# Point mutations in a minibinder against a Pseudomonas LacI family regulator

The target was a LacI family transcriptional regulator from Pseudomonas, possibly a single domain of the protein. Its binding site was a mainly helical surface, bordered by a loop, that mixed hydrophobic and charged side chains.

Target sequence: MDSRPVVHLFSALAPSTKTLGPSAEAVRALAARGRGQRIARTTRQLLALGHRRIMLVSGPERDALLTNADLYGHCQVMLAEGLPLLPRLELEAAIEPVWPELATLLDEVAPTALLCSRDTLVAGLEAAVRRHAGLAGLVIVGPGSGAAGLVTSRH

Starting binder sequence: DDFEEEEARLQERFREIFARLDKVFDAADENPDAGAEILSLFADFKDAMEQFERLTSRYERRYGRPWLGFLGRRRR

Predicted starting complex, target first:
């Protein structure tokens, strides 16, 4: 069993987890494009609603390509409109432990909208923001719904 | 200031990367290398974002406050 042909099998497996074939690279690139397009669309919808100070909020993401695709989509729109690119906010799963620092940052930066990279961040941020009087008007959206739902539910 | 000059260089680099991405996306059906080009351009964008993060980190260390806006930091 030891020093058998199986050793070559293990050697062949080591680099394949990091090396993608041409079709896998194409799929990954198109996914990144699609993700960037969704963020760009949502950014434009927020601009159409009058927002000019939009903060991108990223969740935990291990694939930098997807994080960069989100930044690409948002940055492309803001740069084309000549509008400021605000600091990007990275949030872990739980918001409550970091809320004091986060609230201070939001007061300092004064965005009118948070554009979350994941819909799962929206509910937690909404709950936290509701408890802070100075942030009651802050709009919080995710990438899947876009700002279209916000237009219909404005108040 | 050095921060304003670095910001302007990064803005131009972002514009170049975005223009190339737009062209590659538009021609993707006719270009068999489109996937590889897109991934290469996203790698260039990742590098540019790392330079931006280094710029903001230097600013925060220098002045003790966060970088508040990439394109809107220009004072009169």
């Amino acid at each position: 069993m030891d020093s058998r042909p199986v050793v070559h099998l293990f050697s062949a497996l080591a680099p394949s987890t990091k090396t993608l074939g041409p079709s896998a690279e194409a799929v990954r690139a198109l996914a990144a494009r699609g993700r960037g397009q969704r963020i760009a669309r949502t950014t434009r919808q927020l601009l159409a609603l009058g927002h000019r100070r939009i903060m991108l909020v990223s969740g935990p993401e291990r694939d930098a390509l997807l994080t960069n695709a989100d930044l690409y989509g948002h940055c492309q729109v803001m740069l084309a409109e000549g509008l400021p690119l605000l600091p990007r906010l990275e949030l872990e799963a739980a918001i409550e432990p970091v809320w004091p620092e986060l609230a201070t940052l939001l007061d300092e930066v004064a965005p009118t909208a948070l554009l979350c990279s994941r819909d799962t961040l929206v509910a937690g941020l909404e709950a936290a923001v509701r408890r802070h009087a100075g942030l009651a008007g802050l709009v919080i959206v995710g990438p899947g719904s876009g700002a279209a739902g916000l237009v219909t539910s404005r108040h | 200031d050095d921060f304003e000059e670095e910001e302007a260089r990064l803005q131009e680099r972002f514009r170049e990367i975005f223009a190339r991405l737009d062209k590659v996306f538009d021609a993707a059906d006719e270009n068999p290398d489109a996937g590889a080009e897109i991934l290469s351009l996203f790698a260039d964008f990742k590098d540019a974002m790392e330079q931006f993060e280094r710029l903001t980190s230097r600013y925060e260390r220098r002045y003790g406050r966060p970088w508040l806006g990439f394109l809107g930091r220009r004072r009169r």

In the 76-residue starting binder, helix 1 lay against target R33, Y72, C75, Q76 and L79. Helix 2 contacted target residues including E25, A29, L65, L71 and Y72, and the following loop reached target L79, L85 and E108.

All structures and binding effects described here were predicted by computation, and none was measured in the laboratory. Each variant carried one binder mutation and was compared with the baseline, the best design up to that point.

## T to R at position 56

With T to R at position 56, predicted binding was up against the starting design. Binder T56, in helix 2, had made no steady target contact, whereas the arginine packed against target L9 and P87. Its longer side chain probably bridged a gap that threonine could not. The binder also shifted, and its F42 gained a contact with target N68, so the benefit may not have been purely local. This variant became the baseline.

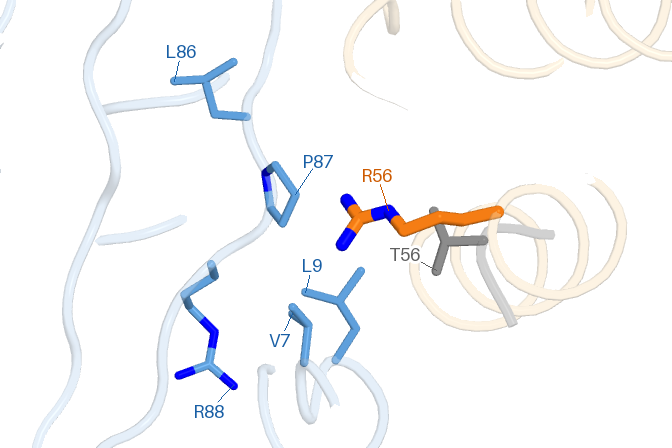
T to R at binder position 56 near target L9, P87 and R88, with the old side chain in gray, the new one in orange and target residues in blue. The close-ups each come from a single predicted structure, whose polar contacts are dashed; the text follows the consensus of the predictions, so the two can differ.

## L to M at position 21

For L to M at position 21, predicted binding improved greatly over the baseline. Both side chains packed against target Y72 from helix 1, but the binder changed position. Binder F14, L39 and F42 gained packing on target C75, R28 and A32, respectively. Hydrogen bonds from binder D22 to target Y72 and Q76 were lost, as was a backbone hydrogen bond between binder F25 and target R33.

The flexible, unbranched methionine may have let the helices settle into a better fit, outweighing the lost polar contacts. The mutation was carried forward together with R56.

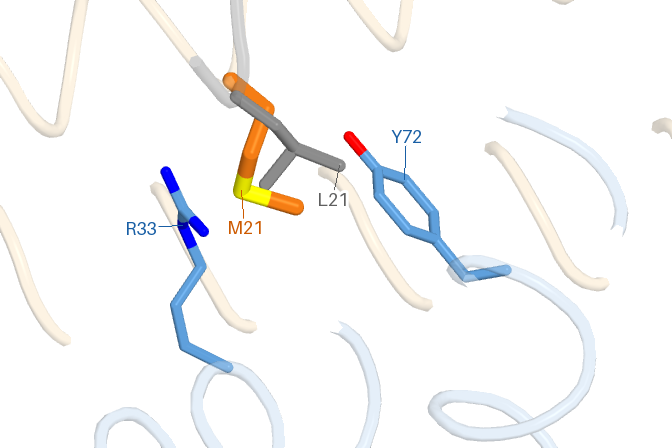
L to M at binder position 21, with target R33 and Y72.

## D to K at position 22

The variant with D to K at position 22 was predicted to bind more loosely than the baseline. In helix 1, the aspartate had grazed target R33 and Q76, while the lysine only grazed target Y72. Binder F14, L39 and K46 lost their respective contacts with target C75, R28 and N68. Placing a positive charge near target R33 may have been unfavorable, and the mutation was discarded.

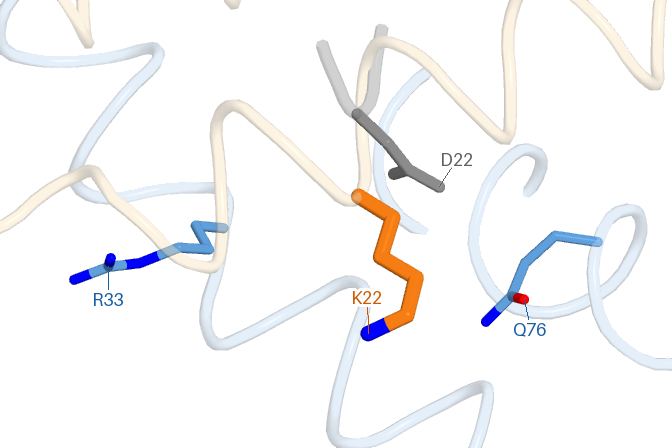
D to K at binder position 22, with target R33 and Q76.

## A to K at position 36

A to K at position 36 left predicted binding flat against the baseline. Like the alanine, the lysine in helix 2 only brushed target E25, and the opposite charges formed no salt bridge. A new contact between binder L68 and target L86 brought no evident benefit. Alanine was retained.

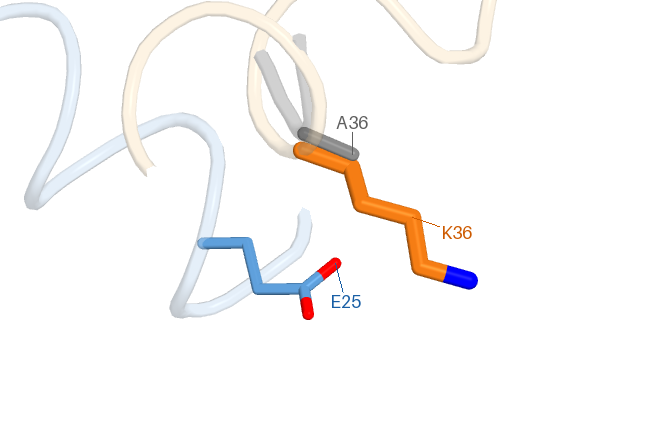
A to K at binder position 36, with target E25.

## F to L at position 45

After F to L at position 45, predicted binding deteriorated sharply. The phenylalanine in helix 2 had packed against target N68, L71, Y72 and C75, but leucine reached only L71 and Y72. Binder F14 also lost target C75, and binder L39 lost target R28 and L65.

Binder D22 regained its hydrogen bond to target Y72, and binder F25 gained packing on that tyrosine and a backbone hydrogen bond with target R33, but these did not compensate. Hydrophobicity alone appeared insufficient here, probably because the broad ring was needed to cover the patch. Phenylalanine was kept.

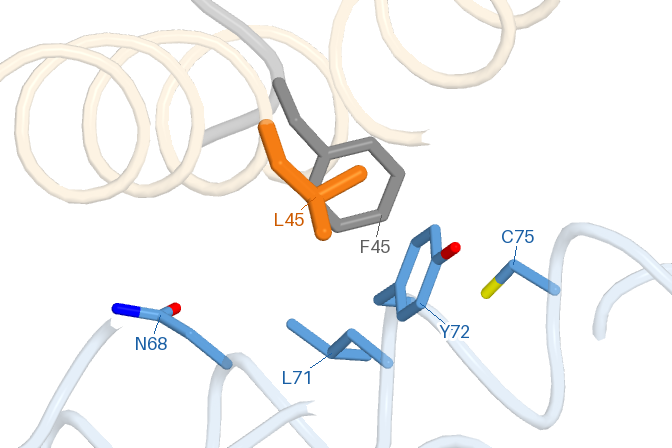
F to L at binder position 45, with target N68, L71, Y72 and C75.

## P to Y at position 66

With P to Y at position 66, the binder was expected to bind much like the baseline. The loop proline had packed against target E108, and the larger tyrosine extended this to target L105 and V109. The contacts did not explain why the wider coverage brought no gain. The baseline stood.

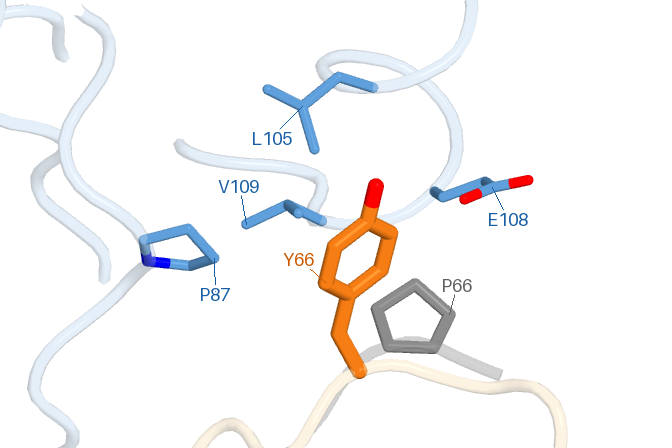
P to Y at binder position 66, with target P87, L105, E108 and V109.

## D to K at position 29

Computed binding was level with the baseline for D to K at position 29. Neither side chain made steady target contact from helix 1, which probably explained why the charge reversal was tolerated. Binder L39 lost its packing on target R28 without apparent cost. The mutation was not adopted.

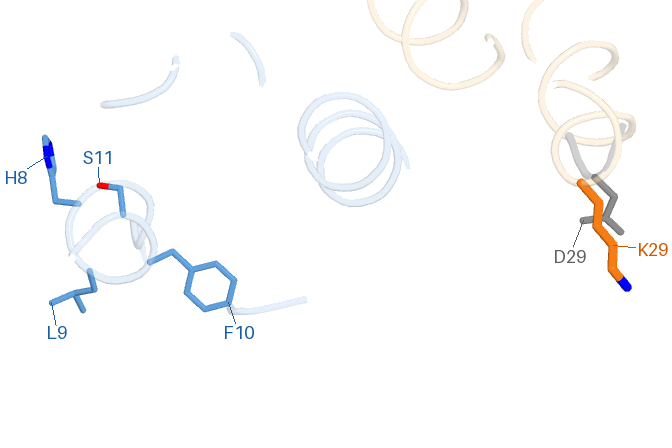
D to K at binder position 29, with target H8, L9, F10 and S11.

## F to E at position 25

For F to E at position 25, predicted binding remained essentially unchanged. The phenylalanine in helix 1 had packed against target R33, and the glutamate formed a salt bridge with it instead. Arginine can pair with either a ring or a carboxylate, and the two seemed interchangeable here. The baseline kept phenylalanine.

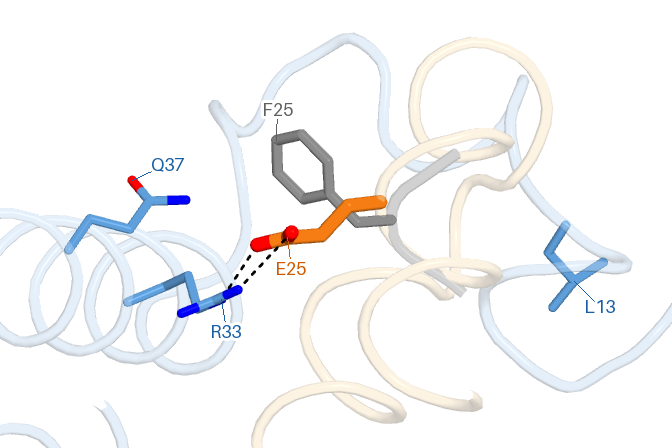
F to E at binder position 25, with target L13, R33 and Q37.

## M to Y at position 49

The variant with M to Y at position 49 was modelled to bind about as tightly as the baseline. Methionine in helix 2 had packed against target L71, C75 and L85, whereas tyrosine contacted only the leucines. Binder F45 lost target N68, and binder D29 gained target K18. Either large side chain apparently covered the leucines adequately, and methionine stayed.

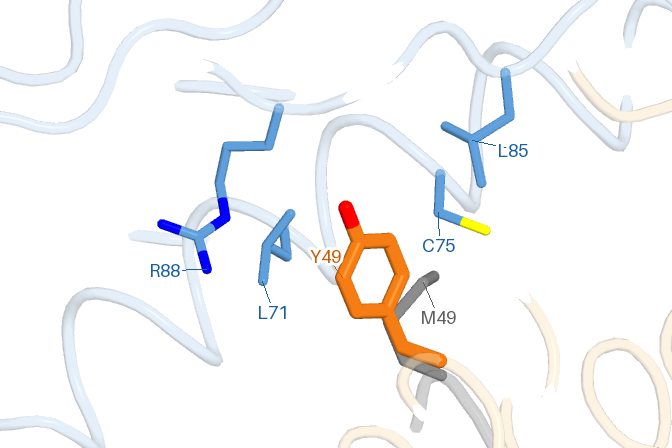
M to Y at binder position 49, with target L71, C75, L85 and R88.

## Q to K at position 11

Q to K at position 11 moved predicted binding neither up nor down. Both residues packed against target L79 from helix 1, presumably through the aliphatic part of the side chain, which would make the added charge unimportant. The mutation was not kept.

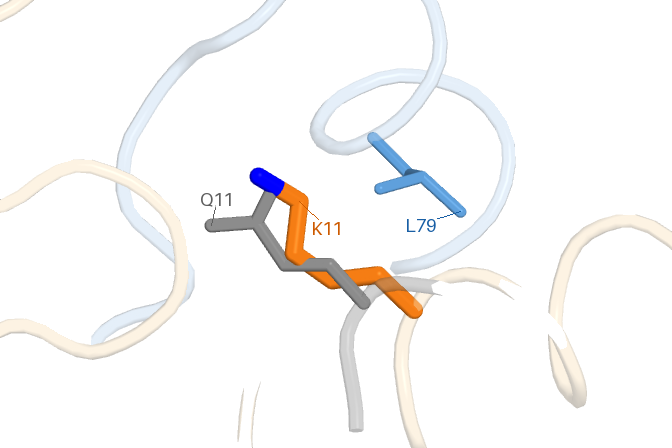
Q to K at binder position 11, with target L79.

## G to D at position 35

After G to D at position 35, computed binding held at the baseline level. Glycine in helix 2 had only skimmed target E25 and A29, while aspartate packed against both and against target A26. The added contact may have been offset by like-charge repulsion from target E25, or by binder F14 losing target C75. Glycine was retained.

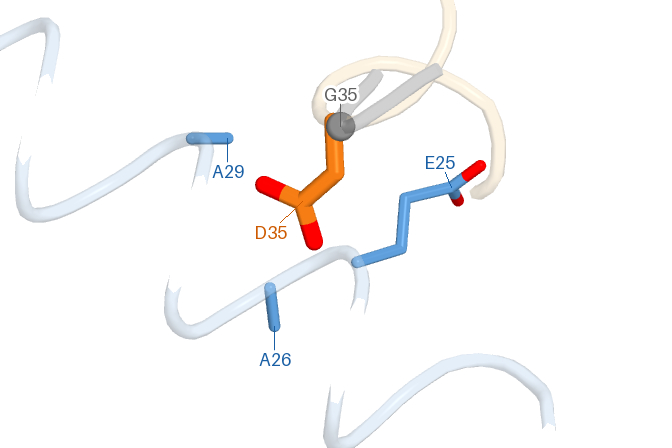
G to D at binder position 35, with target E25, A26 and A29.

## A to V at position 28

With A to V at position 28, the binder was predicted to hold the target much as before. Alanine in helix 1 had no steady target contact, and valine just reached target L30, probably too lightly to matter. Binder L39 again lost target R28. The baseline was unchanged.

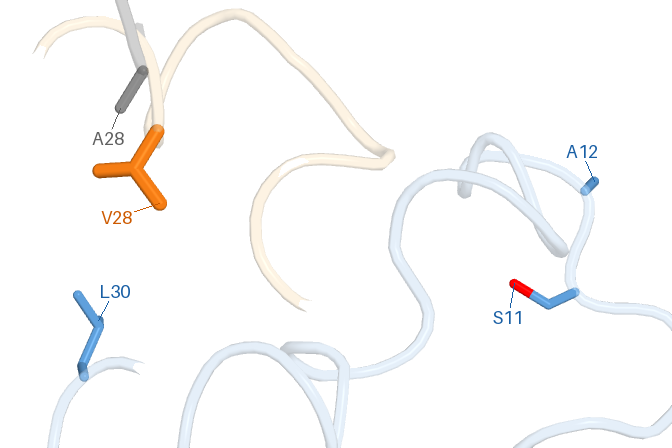
A to V at binder position 28, with target S11, A12 and L30.

## G to H at position 72

Predicted binding stayed flat with G to H at position 72. Neither residue at this loop position engaged the target steadily, so the imidazole ring apparently had no partner. Binder L39 lost target R28, and the variant was set aside.

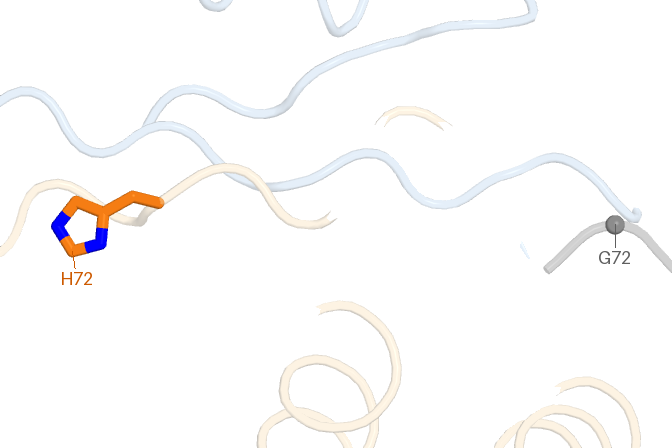
G to H at binder position 72, with the old binder laid onto the new pose and no target residue close enough to be drawn.

## F to Y at position 52

For F to Y at position 52, modelled binding showed no real change from the baseline. Both rings packed against target L85 from helix 2, and the added hydroxyl made no hydrogen bond to the target. The shared ring probably supplied what this contact needed. Phenylalanine was kept.

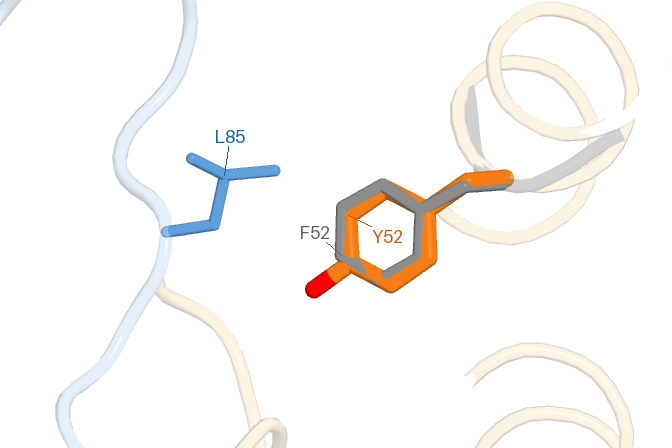
F to Y at binder position 52, with target L85.

## I to V at position 17

The variant with I to V at position 17 was expected to bind comparably to the baseline. Both helix 1 side chains lay at the margin of target Y72, so removing a carbon probably cost little. Binder L39 lost its contact with target R28. Isoleucine stayed.

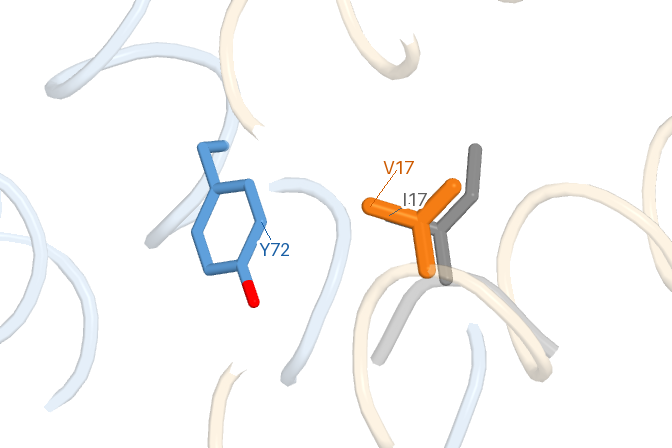
I to V at binder position 17, with target Y72.

## A to V at position 36

A to V at position 36 kept predicted binding even with the baseline. Valine turned the alanine's glancing contact with target E25 into packing. Together with the earlier lysine variant, this suggested that the helix 2 position tolerated different side chains but contributed little. Alanine was again retained.

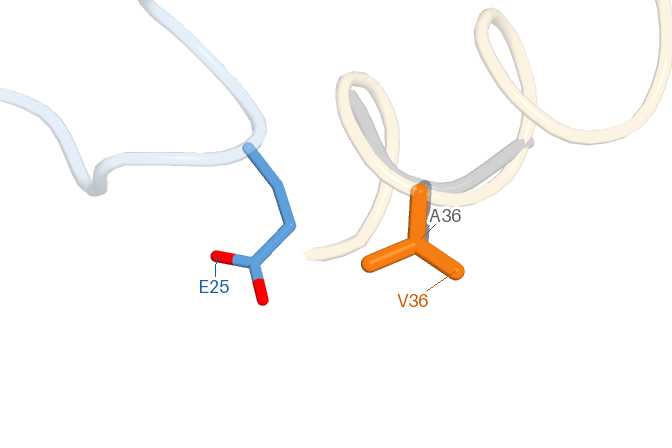
A to V at binder position 36, with target E25.

## L to H at position 68

After L to H at position 68, predicted binding was effectively unaltered. The loop leucine had packed against target V109, whereas the more polar histidine only brushed target R53 and P84. Binder L71 gained packing on target L83, which may have balanced the loss. The mutation was not carried forward.

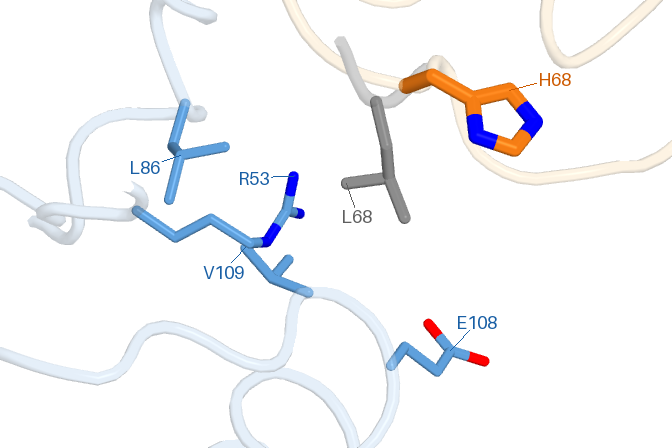
L to H at binder position 68, with target R53, L86, E108 and V109.

## The final design

The best design combined T to R at position 56 with L to M at position 21. It was predicted to bind far better than the starting design, and its interface was modelled with confidence. In this complex, binder R56 packed against target P87 and hydrogen-bonded to the backbone of target L85.

Final binder sequence: DDFEEEEARLQERFREIFARMDKVFDAADENPDAGAEILSLFADFKDAMEQFERLRSRYERRYGRPWLGFLGRRRR

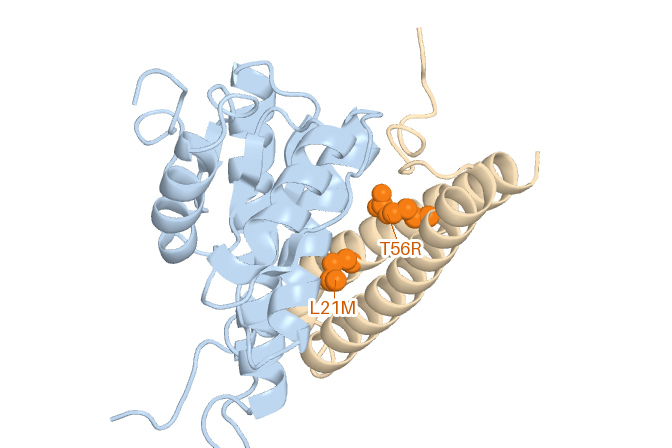
The whole final complex, with the target in pale blue, the binder in pale orange and the side chains that differ from the start as orange spheres.

## What the target wanted from a binder

The predictions favored large hydrophobic side chains over target L71, Y72, C75 and L79. Binder position 45 did much better with phenylalanine than with leucine, and position 21 with flexible methionine than with leucine. Binder F18, L39 and F42 also made broad contacts, although their importance was not tested by mutation. At the target loop, the predictions favored a long arginine at binder position 56, and accepted methionine or tyrosine at 49 and either phenylalanine or tyrosine at 52.

Near target R33, binder position 25 accepted a ring or an acid, while position 22 fared better with aspartate than with lysine. Added contacts at binder positions 35, 36 and 66 gave no predicted advantage, and the contact between binder L39 and target R28 appeared dispensable. The changes that the predictions argued against were shrinking binder F45 to leucine and placing a positively charged lysine at binder position 22.